# Mutating a minibinder against a Rathayibacter DUF6966 protein

The target is a DUF6966 domain-containing protein from Rathayibacter.

Target sequence: MSIDIMRETLRSLEELFISGKDNFWASVMHSLLNELDASLHPEDISNLSRKIIHMYGGMGTFGDAIIYSNGKYPRELNNDLSLLRTQLYKIANHLA

Starting minibinder: MKLSKDDREILLDGLKGQLEYFKKVSDNEEYVENAIKFLINMRRFAKYVKSWKDLESLVKKLKRLKDKGEEVSEEDKKELISIIEKMIEELES

Modelled complex:
Amino acid sequence: MSIDIMRETLRSLEELFISGKDNFWASVMHSLLNELDASLHPEDISNLSRKIIHMYGGMGTFGDAIIYSNGKYPRELNNDLSLLRTQLYKIANHLA
Amino acid sequence: MKLSKDDREILLDGLKGQLEYFKKVSDNEEYVENAIKFLINMRRFAKYVKSWKDLESLVKKLKRLKDKGEEVSEEDKKELISIIEKMIEELES
Repeated sequence: MSIDIMRETLRSLEELFISGKDNFWASVMHSLLNELDASLHPEDISNLSRKIIHMYGGMGTFGDAIIYSNGKYPRELNNDLSLLRTQLYKIANHLA
Repeated sequence: MKLSKDDREILLDGLKGQLEYFKKVSDNEEYVENAIKFLINMRRFAKYVKSWKDLESLVKKLKRLKDKGEEVSEEDKKELISIIEKMIEELES
């Protein structure tokens, strides 16, 4: 199910940001997960999806997020971030 | 320039997460590394929060201390928390 894909994608992103010690974005992912789990109606899902899409285009800050750890660019973590960010955008556009 | 409702909510969620983290972390290198990441993440929101220059100045001080092998003082930790709390207050008002 598309909602299940969104949930797992957000959960994976939260875990990834925790792994990379990026507490700003980890907290944002956590809040989005709570919002998704609290959604009762189809319009709640659509509104949440549009909010997610906005994170990529408005200020552009989520789209530019990069994980650094111990002064290093962990290649594997940032590859995972790129894949998950693309997946989240696609599913949010589907559900919007 | 206005901050949209969605941007404001996203920023508040992130700030609250950063606040909780800085209250918990005890490792000096981890503290400074995360402070630098936080400054980078906040860059695009700089014009929407009055305390940006205070944040930037403090984080640069923390980096200088780390480069000298010195530890972040409890006074500096309290200042960082205060700056984040002011940002949250500004955004919620």

Every structure and every effect on binding described here comes from computation, not from an experiment.

## 1. E9Y

E9, on the binder's first helix, forms a salt bridge with target K51. Replacing it with tyrosine is predicted to weaken binding. The ring only grazes K51, and losing the charge pair probably explains the result. The starting sequence remains the working design.

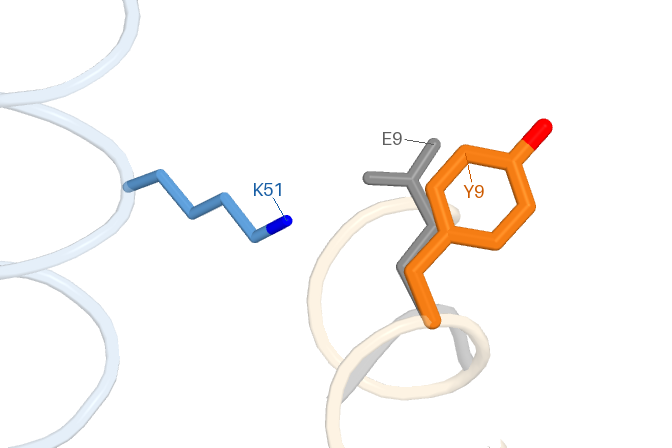
E9Y beside target K51, with the old side chain in gray, the new one in orange and target residues in blue. In every panel, a dashed line is a polar contact in that particular model; the discussion ignores those that don't recur across predictions.

## 2. E9N and K37D

This mutant changes the same glutamate along with K37, a second-helix residue that packs against target Y68 and hydrogen bonds to the backbone of target G20 and Y68. The pair is predicted to be harmful and is dropped. N9 makes no lasting contact, while D37 only brushes target K21, Y68 and S69. Both shorter side chains give up polar contacts, so either could be responsible.

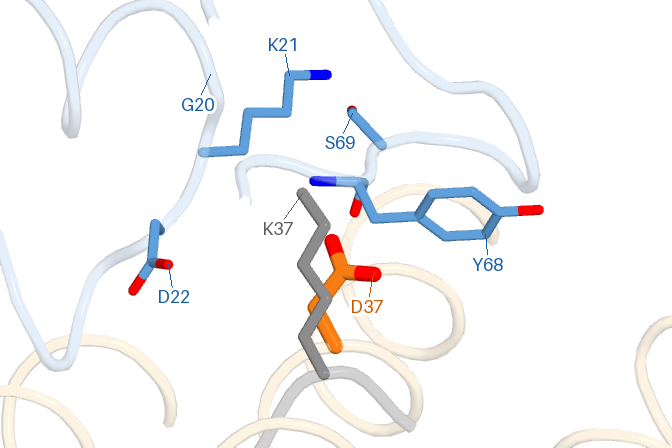
K37D with target G20, K21, D22, Y68 and S69.

## 3. K37Q

The lysine that reaches the backbone of target G20 and Y68 now becomes glutamine. This is predicted to strengthen binding, and the mutant becomes the working design.

Q37 rests against target D22 and hydrogen bonds to it, as well as to the backbone of target I66 and Y68. An amide can both donate and accept hydrogen bonds, and glutamine reaches farther than aspartate, which may be why it bridges these two target loops well.

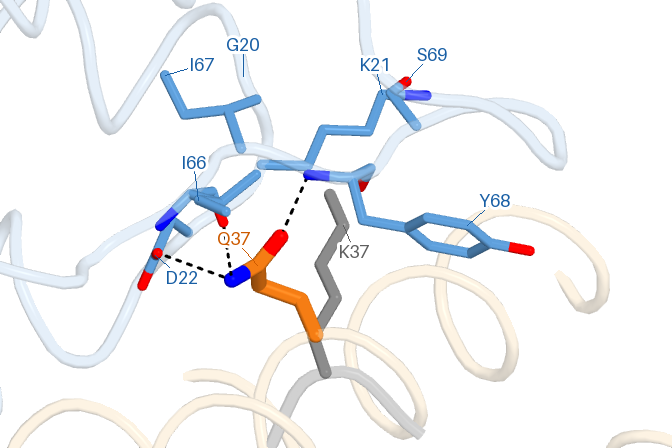
K37Q among target residues including D22, I66 and Y68.

## 4. G14V and Y21N

On the first helix, G14 lies just within reach of target F24 and V28, and Y21 packs against target N23. Mutating both is predicted to be severely deleterious, and the mutant is discarded. No reliable bound arrangement emerges. Valine may crowd a spot where glycine lets the helices approach closely, though this pair cannot separate the two mutations.

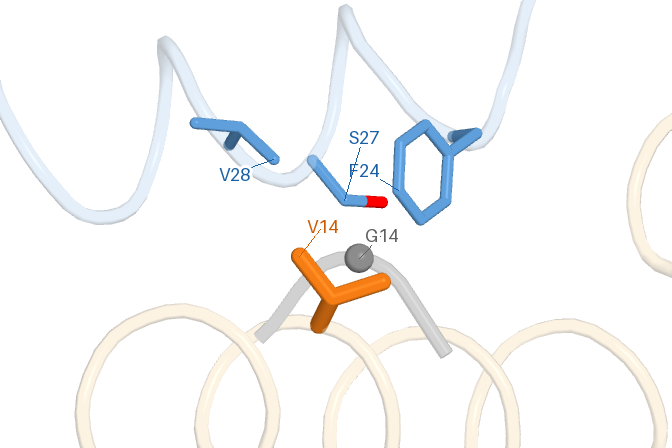
G14V facing target F24, S27 and V28.

## 5. K68N

The binder's K68, on its third helix, has no stable contact with the target. Asparagine here is predicted to be neutral. It stays out of the interface too, and the working design keeps its lysine.

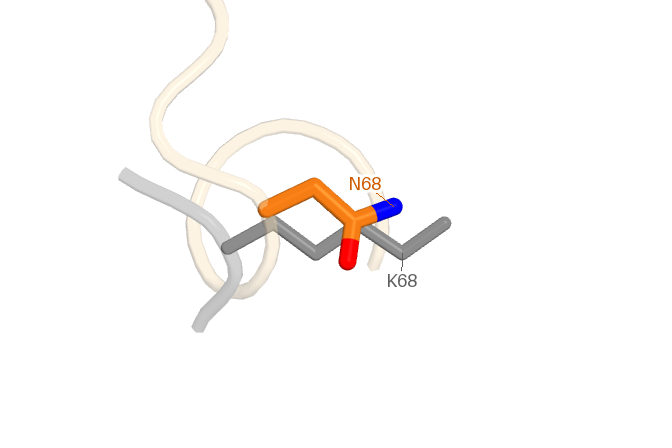
K68N, with no target residue near enough to draw.

## 6. Y21F and R44P

Y21 leans on target N23, while R44, on the second helix, packs against target T61 and forms a salt bridge with target D64. Together the mutations are predicted to be beneficial, and both join the working design.

F21 still meets N23, P44 only skims target M59 and T61, and binder N41 gains packing against target F24. The contacts do not readily explain the gain, since a salt bridge disappears and proline usually strains a helix. A small shift in how the helix sits is one possibility.

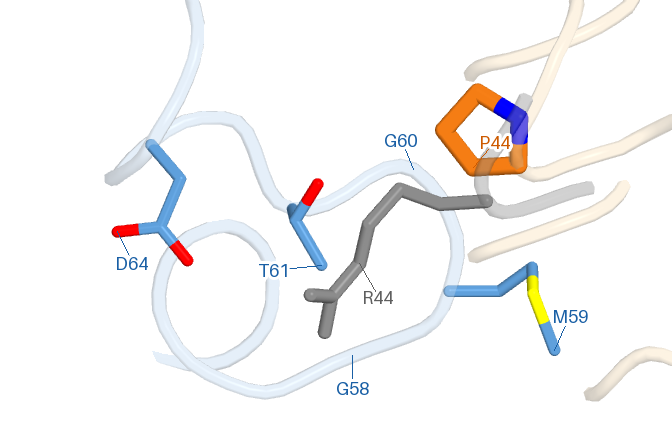
R44P near target M59, T61 and D64.

## 7. L11V and K47R

L11, on the first helix, packs against target F24, whereas K47, on the second, makes no steady contact. The double mutant is predicted to be harmless but is not adopted. V11 hardly reaches F24 and R47 remains uninvolved, suggesting that leucine's full length is dispensable.

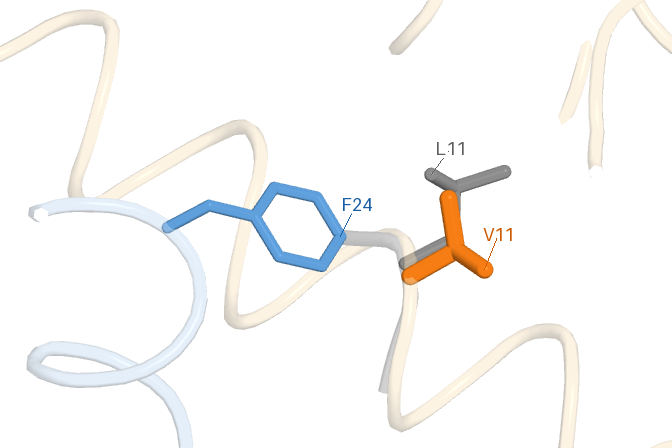
L11V next to target F24.

## 8. E89S

E89 sits on the binder's fourth helix, clear of the target. Swapping in serine is predicted to leave binding about the same, so the working design stands. S89 makes no contact either, as expected away from the interface.

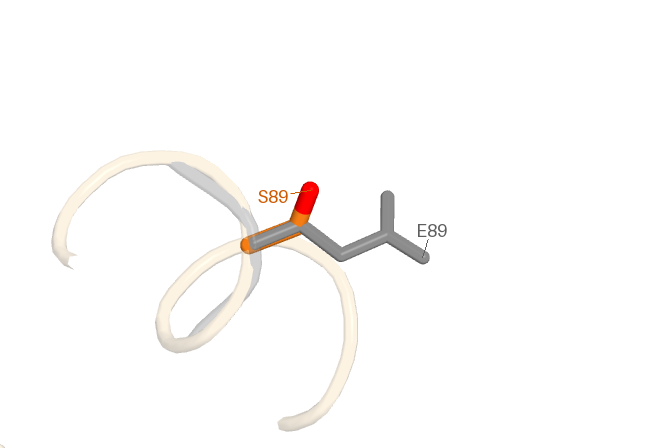
E89S, with no target residue in drawing range.

## 9. L3M and F21Q

L3, in the binder's opening loop, touches target M59, and F21 touches target N23. The combination is predicted to be neutral and is left behind. M3 loses hold of M59, while Q21 still packs against N23. Neither the loop contact nor an aromatic ring at 21 appears essential.

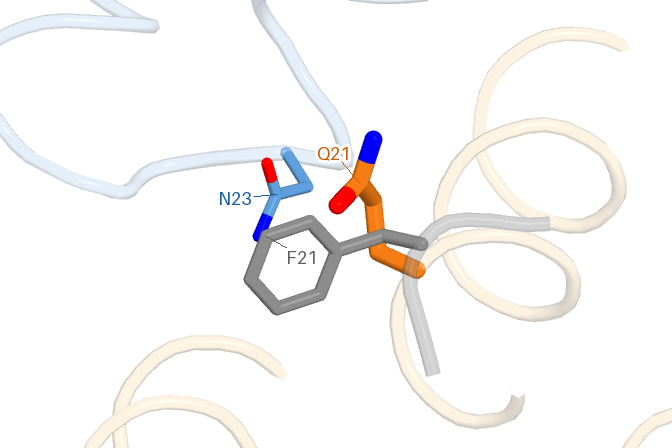
F21Q beside target N23.

## 10. F21A and F45L

Two binder rings are replaced: F21, against target N23, and F45, on the second helix against target M59. This is predicted to be harmless, with no gain to carry forward. A21 and L45 keep the same partners, so smaller nonpolar side chains seem sufficient.

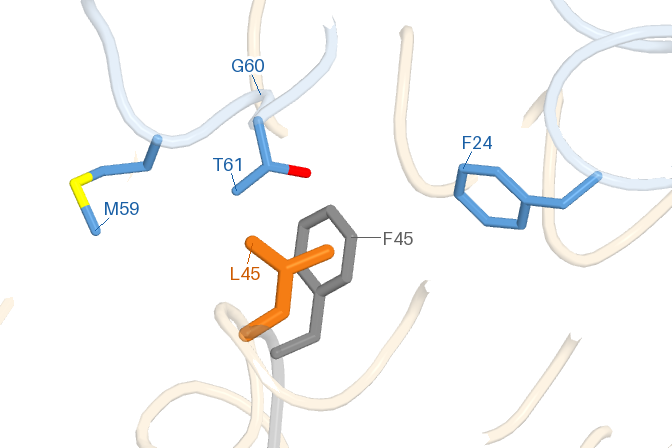
F45L with target F24, M59, G60 and T61.

## 11. D13A and P44G

D13, on the first helix, hydrogen bonds to target S31 and, through a backbone contact, S27. It also packs against target V28 and S31 and lies near the like-charged target E35. P44 skims target M59 and T61. The two mutations are predicted to be neutral overall and are not kept.

A13 retains only the V28 packing, G44 grazes M59, and binder S4 loses its hydrogen bond to target H54. Relief from charge repulsion may offset the lost bonds. Proline itself does not seem necessary at 44.

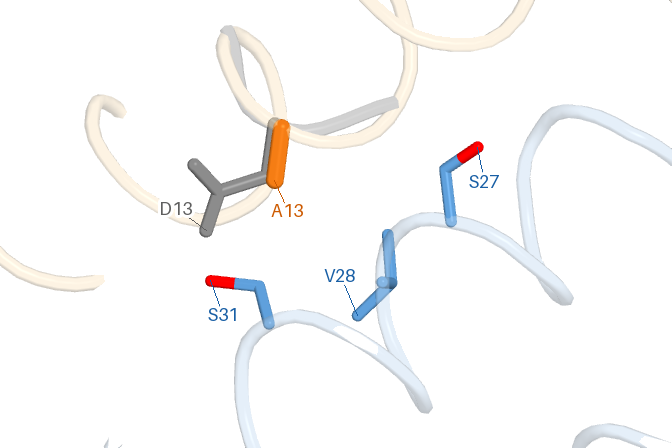
D13A facing target S27, V28 and S31.

## 12. N34K

N34, on the second helix, packs against target K21. Lysine in its place is predicted to weaken binding sharply, so N34 stays. K34 keeps the packing and even adds a hydrogen bond to the K21 backbone, so the contacts do not account for the drop. Repulsion between the two lysines is a plausible cause.

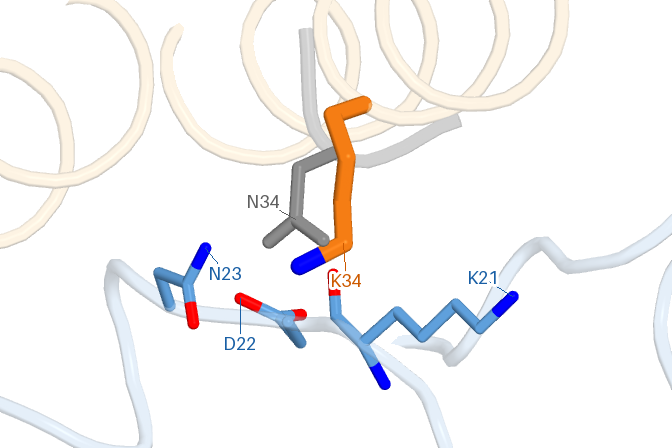
N34K beside target K21, D22 and N23.

## 13. D6I and Q18R

Both positions lie on the first helix. D6 rests on target H54, while Q18 packs against target N23 and hydrogen bonds to the backbone of target F24. The mutant is predicted to be deleterious and is set aside.

I6 covers target K51 and H54, and R18 packs along target D22, N23 and F24, forming a salt bridge with D22. However, the F24 backbone bond disappears, as do binder Q37's bonds to the backbone of target I66 and Y68. Arginine may disturb that network by competing for D22.

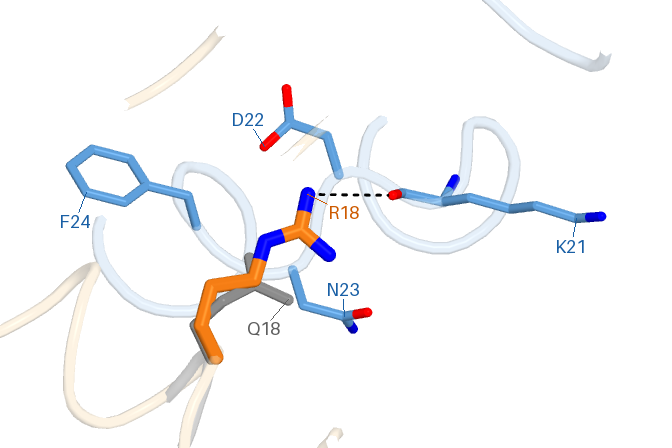
Q18R with target K21, D22, N23 and F24.

## 14. D6I and E20D

D6, the aspartate against target H54, again becomes isoleucine, this time alongside a change at E20, a first-helix residue with no steady target contact. This pairing is predicted to be helpful and becomes the working design.

I6 packs against target K51 and H54, while D20 stays out of contact. Isoleucine plausibly suits the nonpolar stem of the lysine and the histidine ring, although neither mutation is tested alone. The result also points to Q18R as the likelier problem in mutant 13.

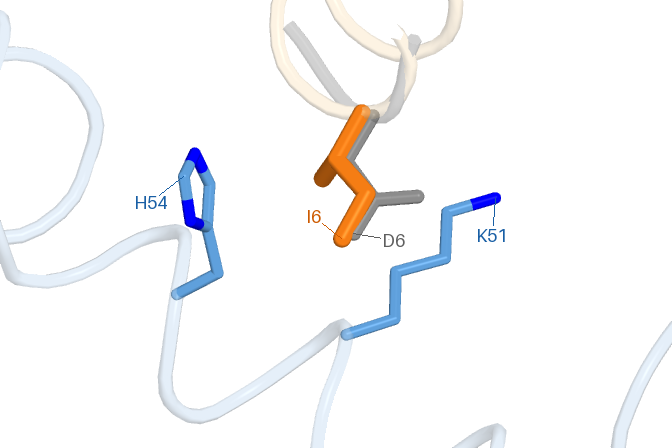
D6I against target K51 and H54.

## 15. I6M and L11E

I6 lies across target K51 and H54, and L11 meets target F24. Changing both is predicted to be harmful, so neither mutation is retained. The new side chains keep those partners, but binder D13 loses its bond to target S27 and binder N41 loses its packing on target F24. Placing a charge against the F24 ring may be costly where valine was tolerated, though methionine could contribute too.

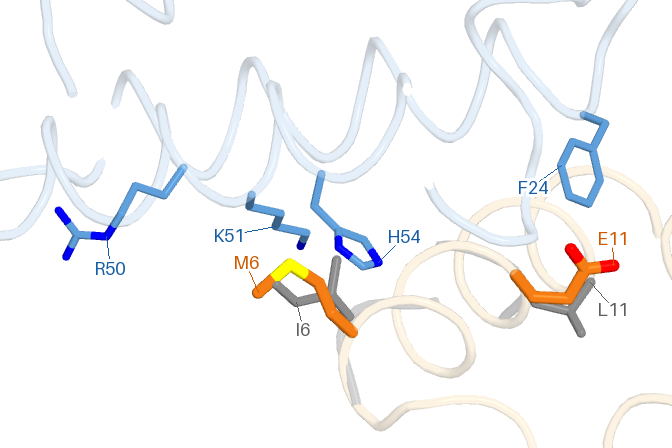
I6M and L11E with target F24, R50, K51 and H54.

## 16. G14F

G14, the glycine that grazes target F24 and V28, is now mutated alone. Phenylalanine is predicted to weaken binding drastically and is rejected. As with the valine-containing mutant, no dependable bound structure emerges. Together they suggest that there is little room for a side chain here.

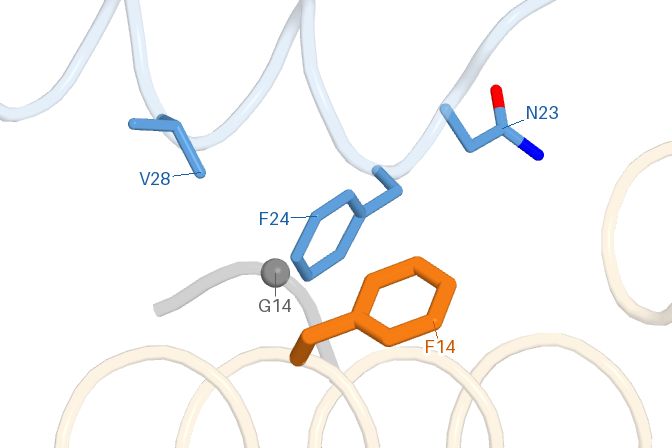
G14F facing target N23, F24 and V28.

## 17. F21Y

F21, packed against target N23, reverts to the original tyrosine. The reversal is predicted to be neutral, and the working design keeps phenylalanine. Y21 makes the same contact. Since the hydroxyl seems to matter little, R44P is the likelier source of the gain in mutant 6.

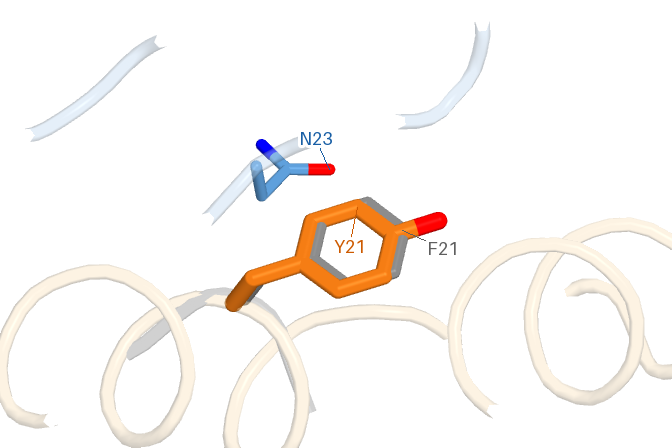
F21Y beside target N23.

## 18. L11V and F45Y

L11 touches target F24, and in the current working design F45 packs against target T61. The pair is predicted to be harmless but is not taken forward. V11 again pulls back from F24, while Y45 contacts target M59 and T61 and hydrogen bonds to T61. The new bond may simply be worth little, or it may balance lost packing.

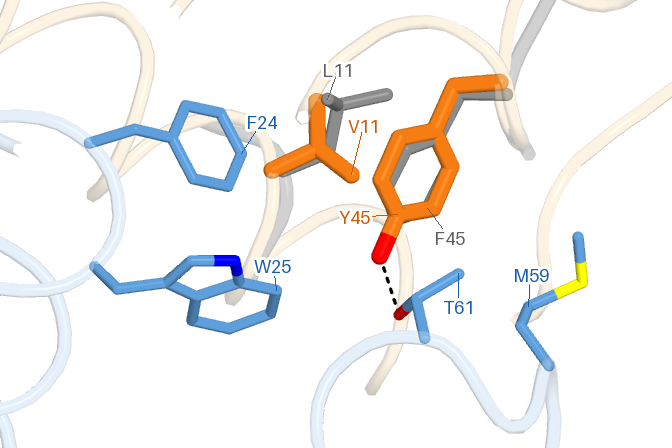
F45Y and L11V with target F24, W25, M59 and T61.

## 19. S4A and L15V

S4, in the opening loop, hydrogen bonds to target H54, and L15, on the first helix, lightly touches target F24. These mutations are predicted to weaken binding, leaving the working design unchanged.

A4 loses contact with the target, while V15 packs against F24. The missing hydrogen bond could matter, but mutant 11 lost it without a net penalty. Valine's poorer fit to helices is another candidate.

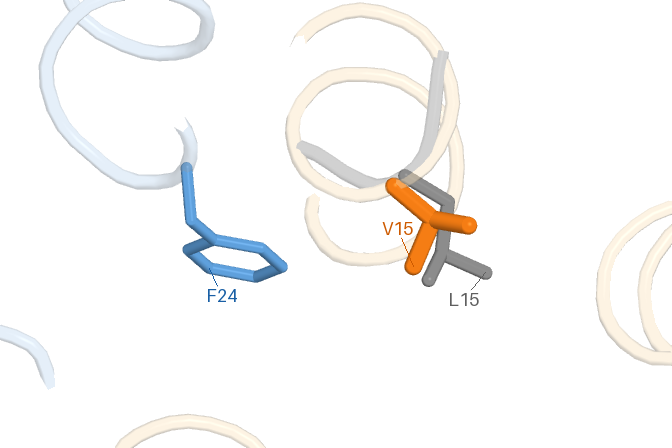
L15V next to target F24.

## What the target wants

The best design is mutant 14, which carries D6I, E20D, Y21F, K37Q and R44P. It has a confidently modelled interface and is predicted to bind far better than the start.

Final sequence: MKLSKIDREILLDGLKGQLDFFKKVSDNEEYVENAIQFLINMRPFAKYVKSWKDLESLVKKLKRLKDKGEEVSEEDKKELISIIEKMIEELES

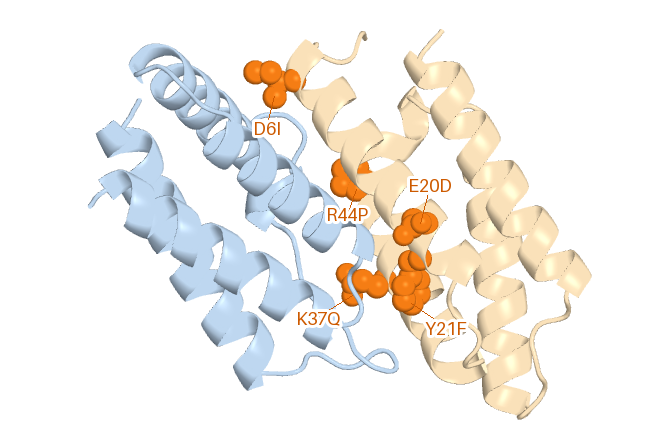
The final complex, with the target in pale blue, the binder in pale orange and side chains that differ from the start as orange spheres.

The predictions favor a first helix lying close against the target, with glycine at binder position 14. Nonpolar side chains suit the positions nearby: I6 against target K51 and H54, I10 against target W25, V28 and M55, and leucine or valine at 11 by target F24. Binder E9 supplies a negative charge for target K51, while binder S4 and D7 hydrogen bond to target H54.

Around target K21 to F24, the predictions favor neutral amides at binder positions 18, 34, 37 and 41. Q37 has the clearest support, linking target D22 to the backbone of target I66 and Y68. Near target M59 and T61, proline or glycine appears to suit binder position 44, and phenylalanine, leucine or tyrosine all serve at 45. Binder position 21 accepts varied side chains.

The predictions argue most strongly against bulk at binder position 14 and lysine at 34, and also against giving up E9's salt bridge. On evidence from double mutants only, they disfavor arginine at 18, acidic residues at 11 and 37, and the combination of S4A with L15V.